A minibinder for UPF0125 protein CR105_07535, mutant by mutant

A tyrosine on one of the target's strands marks this site, offering a broad ring among small, charged and proline residues. The target is UPF0125 protein CR105_07535 from Oxalobacteraceae, and its partner is a 65-residue minibinder. All structures and outcomes here are computed predictions, untested by experiment.

Target sequence: MADMLPVAVCYATPTMELLREFEVAPGTTIGEALTQSGVLDELGIGIDSCPVGIFAKKKPLDTVLRAQDRIEIYRPLVADPKDSRRRRAVKKQG

Starting binder sequence: SRRELMRVYERIKRIAPEKPFEEARREYFRALRNLRRRGFSRRDVTIMAVLLAHIIYDNFDKFPD

Computed backbone of the complex, before any changes:
Amino acid sequence: MADMLPVAVCYATPTMELLREFEVAPGTTIGEALTQSGVLDELGIGIDSCPVGIFAKKKPLDTVLRAQDRIEIYRPLVADPKDSRRRRAVKKQG
Amino acid sequence: SRRELMRVYERIKRIAPEKPFEEARREYFRALRNLRRRGFSRRDVTIMAVLLAHIIYDNFDKFPD
Repeated sequence: MADMLPVAVCYATPTMELLREFEVAPGTTIGEALTQSGVLDELGIGIDSCPVGIFAKKKPLDTVLRAQDRIEIYRPLVADPKDSRRRRAVKKQG
Repeated sequence: SRRELMRVYERIKRIAPEKPFEEARREYFRALRNLRRRGFSRRDVTIMAVLLAHIIYDNFDKFPD
């Protein structure tokens, strides 16, 4: 029998959090799961504009998922003046 | 409990720019382990893992992995 794999997607900032649990077919990659789940559209980000990972380890989008994997969407890599301003503030403090 | 999560967040945010990557990385994993031991839900620990990873990335240009 084909066993669906339970997986999750998480995105978090100090003011927003998204955690979605769902099932994927065996052999599904991170990129496919993100596309199929609709979370990228909900977050308003492009699939190739953000680093992703599993358990705090960055992974390429073609990584094949295993049962209980939690996909972590980190900061989008889109050029954003807000991100530049925040990085300057941290650098100044440091 | 939410207050406790924000205290962990604020502590790592303060520590990361003051310490070398390896020490900040150690504090990252210690913080997550402590949250789990204190009975925080899997959801809360997962959210904190992502949130704290952003702090590490912002300071060191790499993930704690």

That tyrosine is Y74. The starting binder lays its third helix across the target's strands, meeting the tyrosine with V50, A53 and H54, while its C-terminal loop adds F63. Every substitution below is in the binder and is made on the current lead, the best design so far.

Carrying D to G at position 61, the binder is predicted to bind about as well as the starting design. Neither residue keeps a steady hold on the target from this loop position, which may explain the indifference. The binder's P64 gains a contact with target A56, but the substitution is not kept.

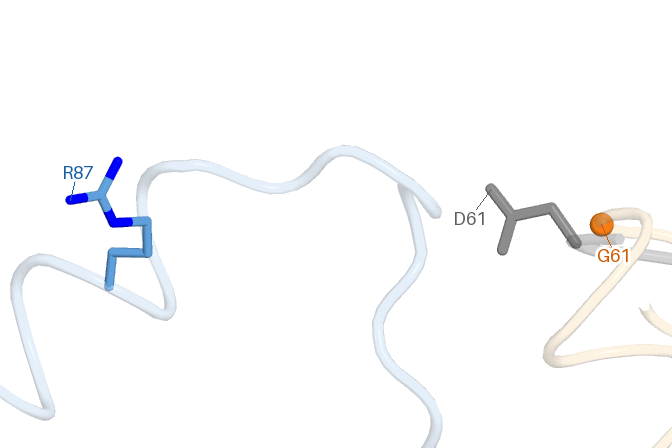
D to G at position 61, with the old residue in gray, the new one in orange and target R87 in blue. In every panel, a dashed line is a polar contact in that particular model; only those that persist from model to model count as bonds in the text.

The V to L change at position 50 hurts predicted binding. Valine, on the third helix, nestles against target C10, A12, E72 and Y74. The mutant cannot be placed on the target with confidence, so there are no reliable new contacts to explain the loss. Valine stays.

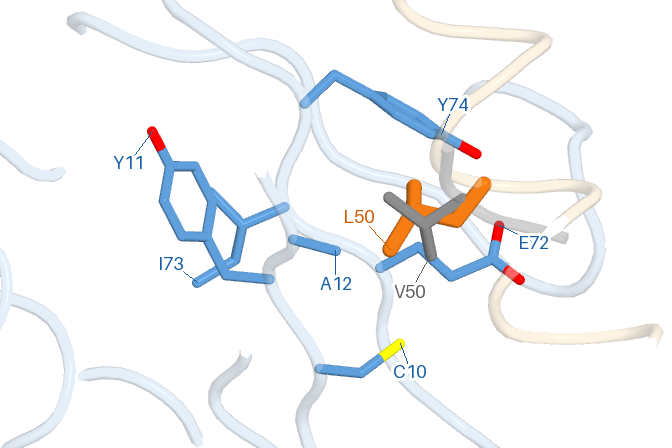
V to L at position 50, with target C10, A12, E72 and Y74.

For P to I at position 64, the model expects binding to hold. Proline has no steady partner here, whereas isoleucine rests against target A56, and the binder's M6 reaches target P14. These additions apparently count for little, and the starting design remains the current lead.

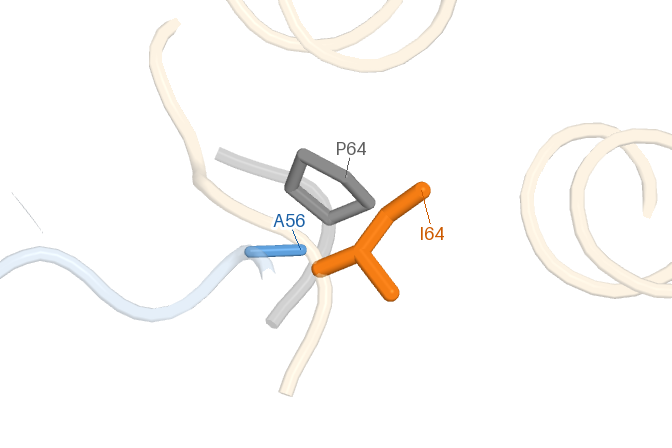
P to I at position 64, beside target A56.

Let's talk about F to L at position 63. It helps predicted binding. Phenylalanine lies against target P51 and Y74; leucine keeps the tyrosine and trades the proline for target K58. A smaller, more flexible hydrophobic side chain may settle more comfortably between the ring and the lysine's carbon chain. This mutant becomes the current lead.

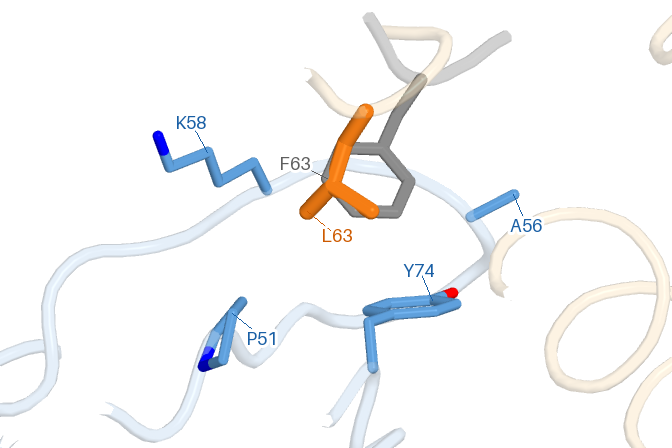
F to L at position 63, with target P51, A56, K58 and Y74.

With H to Q at position 54 in place, modelled binding is much stronger than for the current lead. Histidine touches target Y11, Y74 and R75 and hydrogen-bonds to the backbone of A12 and R75. Glutamine retains only the Y74 and R75 contacts, including that backbone bond, while the binder's Y57 gains target L77. Its flexible amide may make the bond with less strain, letting the helix sit better. Q54 is carried forward alongside L63.

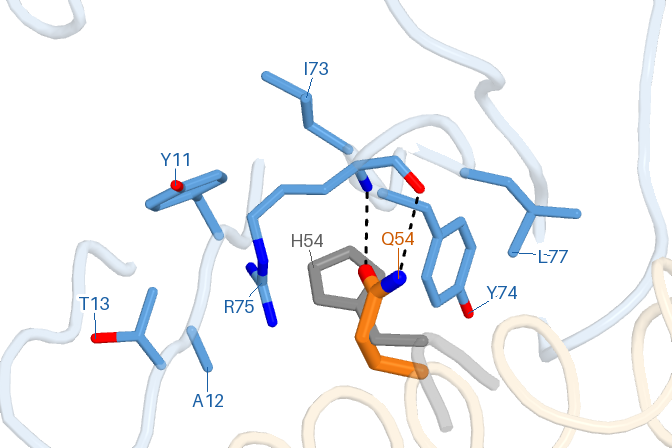
H to Q at position 54, with target Y11, A12, Y74, R75 and L77.

Carrying Y to R at position 57, the binder forms a far weaker predicted interaction than the current lead does. Tyrosine covers target P51, P76 and L77, a nonpolar patch formed by loops. Arginine keeps L77 and hydrogen-bonds to the backbone of target R75, and the binder's Q54 gains a bond to the backbone of target A12. However, the prolines lose their partner and a positive charge lands near R75, which probably outweighs the gains. Tyrosine stays.

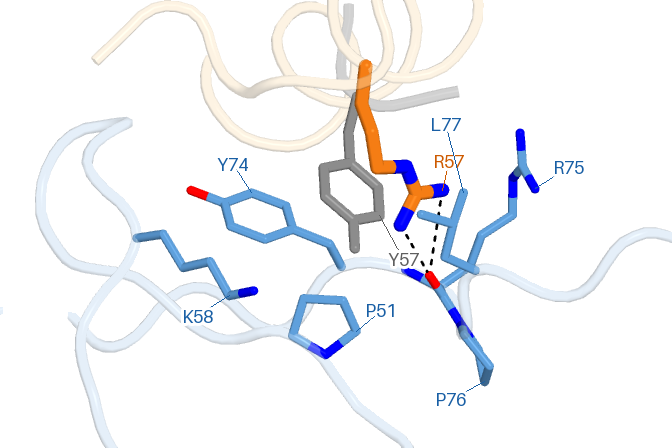
Y to R at position 57, with target P51, R75, P76 and L77.

The L to V change at position 63 is expected to hurt binding badly. In the current lead, leucine spans target A56, K57, K58 and Y74, while valine reaches only K57 and Y74. The binder's T46, V50 and P64 also lose target L19, Y74 and A56, respectively. Valine may be too short, or branch too near the backbone, to seat the loop, and it is dropped.

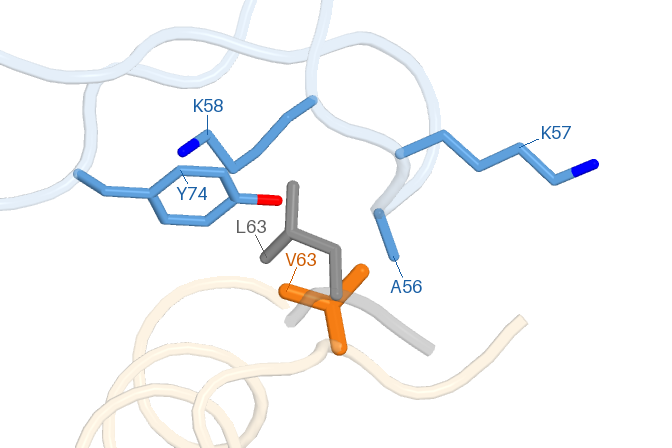
L to V at position 63, with target A56, K57, K58 and Y74.

For L to F at position 51, the model expects binding to fall sharply. Both side chains lie against target A12, T13 and P14, so their own contacts do not explain the drop. The binder's Y9, on the first helix, does lose target P14, hinting that the larger ring crowds a shared surface. Leucine is retained.

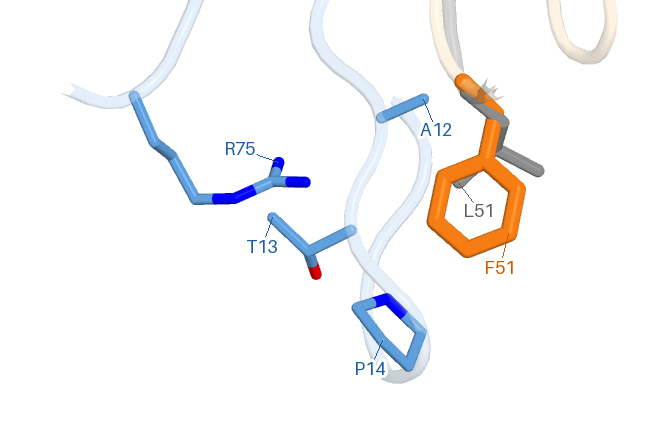
L to F at position 51, with target A12, T13 and P14.

Consider I to Y at position 47 together with L to W at position 51. The pair greatly weakens predicted binding and is set aside. Isoleucine touches target E17, and tyrosine adds C10, A12 and L19. Tryptophan keeps leucine's partners and hydrogen-bonds to the backbone of target T13. The binder's R2 gains bonds to target P14 and E17, although its T46 loses target L19. More contact need not mean a better fit; excess bulk is a plausible cause, at either position.

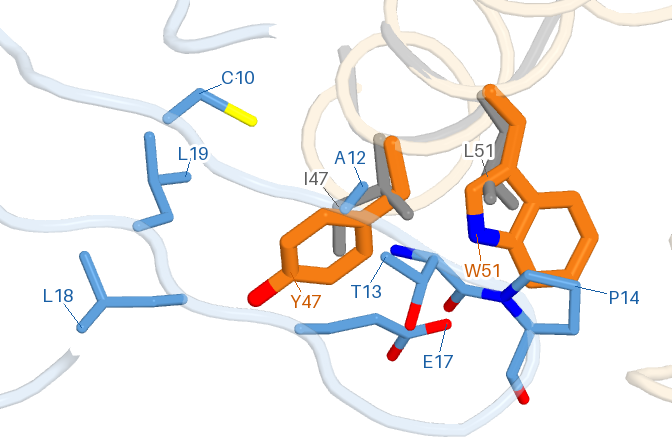
I to Y at position 47 and L to W at position 51, with target C10, A12, T13, P14, E17 and L19.

With L to I at position 63 and D to E at position 65 in place, computed binding is far weaker than for the current lead. Isoleucine misses target K57, and the binder's P64 leaves target A56. Glutamate, like aspartate, touches target K57 and makes a backbone-to-backbone hydrogen bond with A56. The contacts cast suspicion on isoleucine's shape, but the substitutions are not separated, and neither is kept.

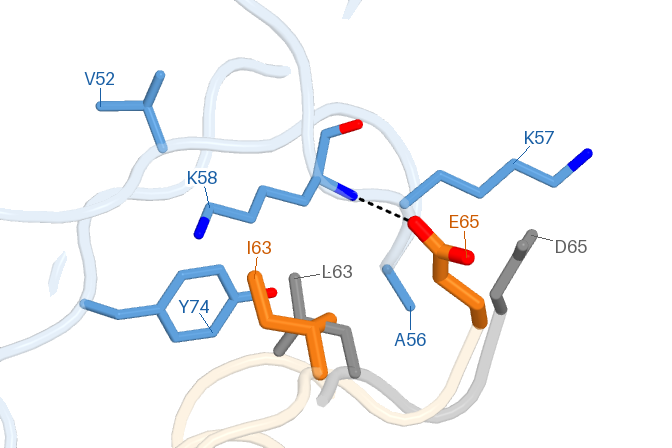
L to I at position 63 and D to E at position 65, with target A56, K57, K58 and Y74.

Carrying R to E at position 43 and L to I at position 63, the binder is predicted to bind much more weakly. Position 43 still touches target L19, though it now brings a negative charge to the neighbourhood of target E17. Isoleucine holds only target Y74, and the binder's P64 and D65 lose their grip on the target loop containing A56. Either substitution could contribute, and the current lead stands.

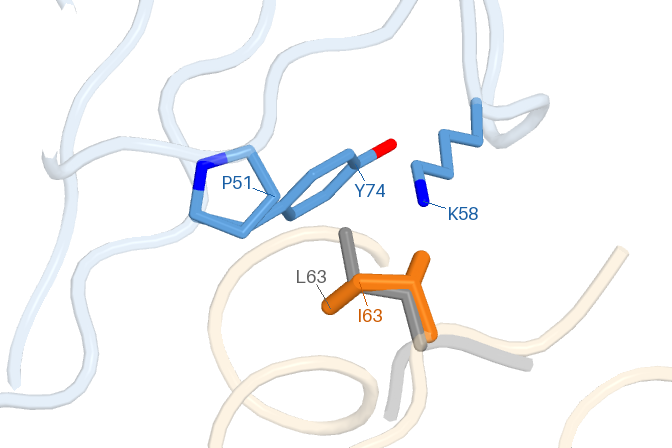
L to I at position 63, with the old binder laid onto the new pose and target P51, K58 and Y74 drawn.

The combination of Y to R at position 9 and L to V at position 63 severely hurts predicted binding. Tyrosine rests on target P14, a favorable pairing of rings, whereas arginine only grazes it. Valine keeps no steady contact, the binder's loop lets go of target A56, and its V50 loses target Y74. Valine alone is already costly, so arginine's share is unknown. Both are discarded.

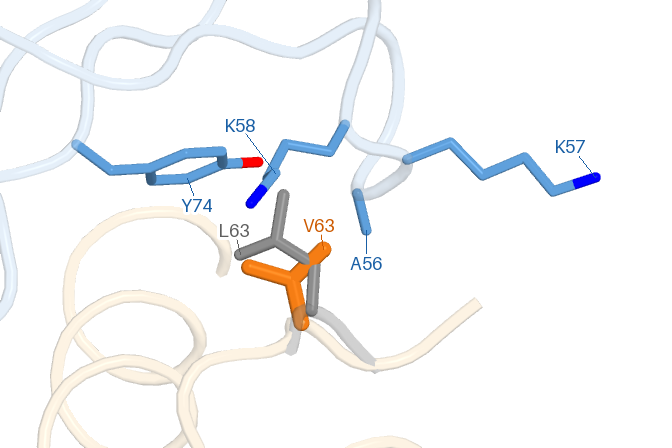
L to V at position 63, shown with target A56, K57, K58 and Y74.

For A to T at position 49 with D to T at position 58, the model expects a steep fall in binding. Position 49 goes from brushing target R70 to leaning on A56. Position 58 remains peripheral, skimming target P76 and R85 instead of R75 and L77. The binder shifts, its Y57 losing target L77 and its L63 and P64 losing target A56. That displacement may be the real cost, and neither threonine is kept.

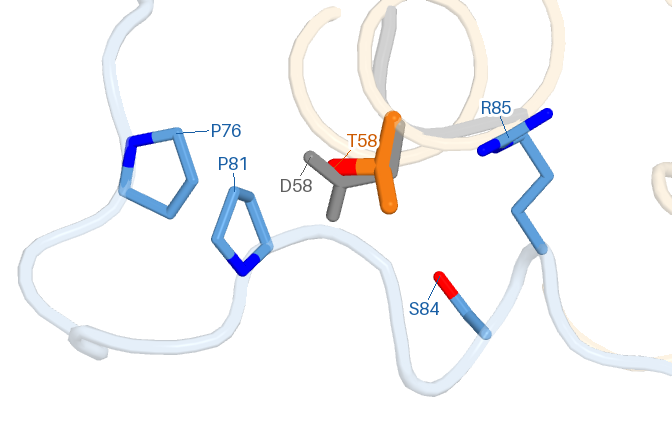
D to T at position 58, with the old binder laid onto the new pose and target P76, P81, S84 and R85 drawn.

Let's talk about Q to E at position 54 with L to W at position 63. Predicted binding suffers greatly. Glutamate preserves glutamine's contacts and adds a salt bridge to target R75, while the binder's R2 pairs with target E17. Tryptophan keeps target K58 and Y74 but misses A56 and K57, and the binder's P64 and D65 also lose A56. The new charge pairs seemingly cannot offset a disturbed loop, though neither substitution is tested alone. The current lead is unchanged.

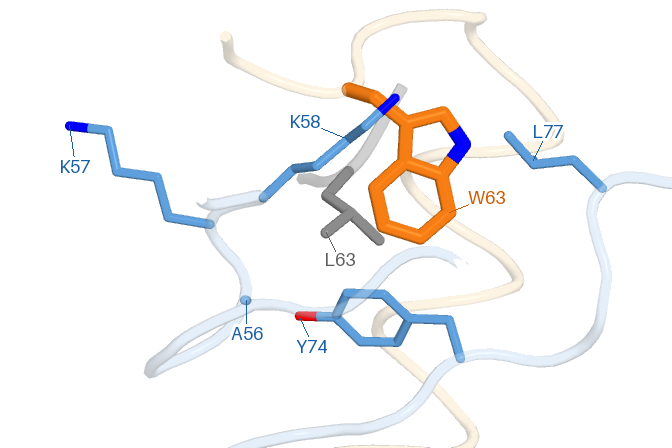
L to W at position 63, with target A56, K57, K58 and Y74.

With A to E at position 49 and V to L at position 50 in place, modelled binding is about the same as for the current lead. Where alanine hardly reaches target R70, glutamate forms a salt bridge, albeit near the negative target E72. Leucine keeps target C10, A12 and E72 and exchanges Y74 for Y11. Leucine alone hurts in the starting design, so either the glutamate or the inherited Q54 and L63 may make it tolerable here. The pair is not adopted.

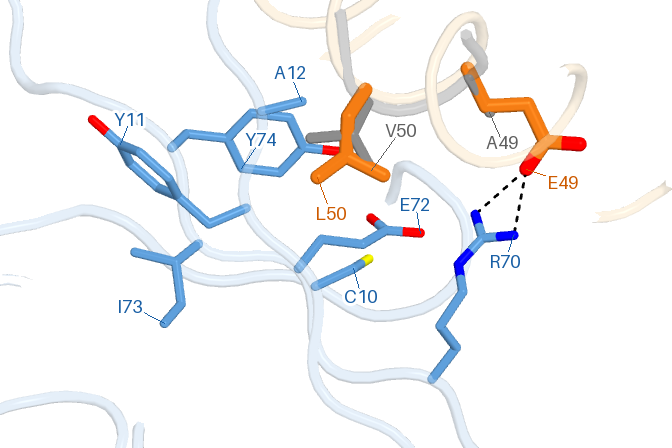
A to E at position 49 and V to L at position 50, with target C10, Y11, A12, R70, E72 and Y74.

Carrying Q to Y at position 54 and P to V at position 64, the binder forms a far weaker predicted interaction. Tyrosine touches target R75 but gives up glutamine's backbone hydrogen bond and its contact with target Y74. Valine loses proline's contact with target A56. The binder moves, gaining contacts through its first helix while its L63 loses target A56 and K58. The ring may fit poorly, although valine could share the blame. Neither is retained.

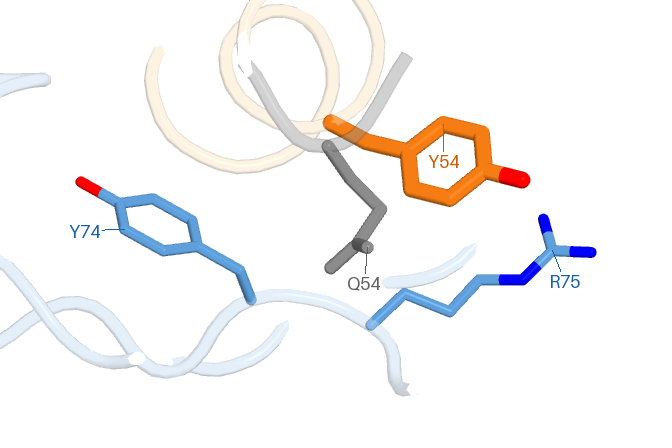
Q to Y at position 54, with target Y74 and R75.

The combination of D to G at position 61 and D to Q at position 65 helps predicted binding. Aspartate 61 rests against target L77 in the current lead, and glycine scarcely reaches it. Glutamine keeps the backbone bond to target A56 and the contact with K57, and adds packing against A56. Glycine alone is neutral in the starting design, which points toward glutamine, but a more flexible loop could matter in this different background. Both are carried forward.

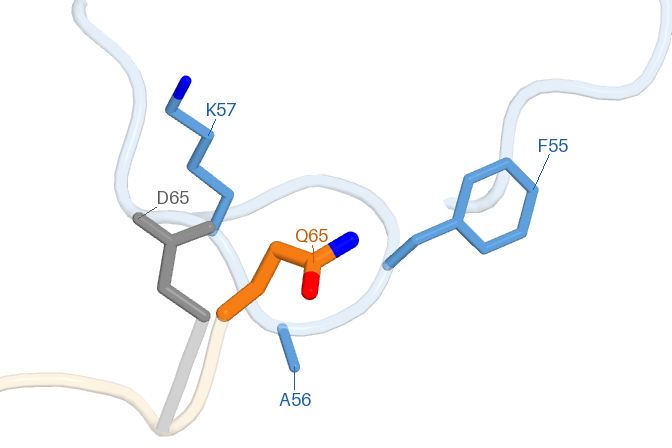
D to Q at position 65, with target F55, A56 and K57.

The best design overall thus carries Q54, G61, L63 and Q65. It is predicted to bind far better than the start, and its interface is modelled with confidence.

Final binder sequence: SRRELMRVYERIKRIAPEKPFEEARREYFRALRNLRRRGFSRRDVTIMAVLLAQIIYDNFGKLPQ

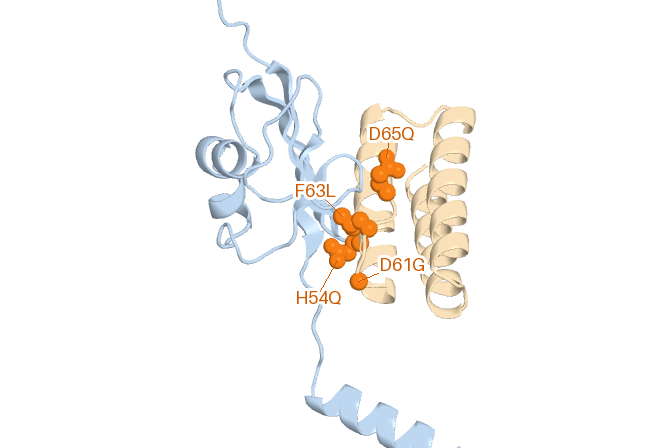
The whole final complex, with the target in pale blue, the binder in pale orange and the side chains that differ from the start as orange spheres.

The predictions favor a helix lying across the target's strands and a loop seated beside target A56, with both touching target Y74. The clearest preferences in the binder are glutamine at position 54, bonding to the backbone of target R75, and leucine at 63, bridging target Y74 and the loop from A56 to K58. They also favor tyrosine at 57 against the target's nonpolar P51, P76 and L77, and leucine at 51, sharing target P14 with the binder's Y9. Position 50 suits a compact hydrophobic side chain, with valine the safer choice. Glutamine at 65, accompanied by glycine at 61, suits the end of the loop.

The predictions argue against valine at binder position 63, and every mutant that replaces that leucine with isoleucine or tryptophan also fares poorly, though always in company. They likewise disfavor aromatic bulk at 51, arginine at 57 near target R75, and changes that pull the loop away from target A56. On this surface, an extra hydrogen bond or salt bridge appears to be worth less than side chains of the appropriate size and shape.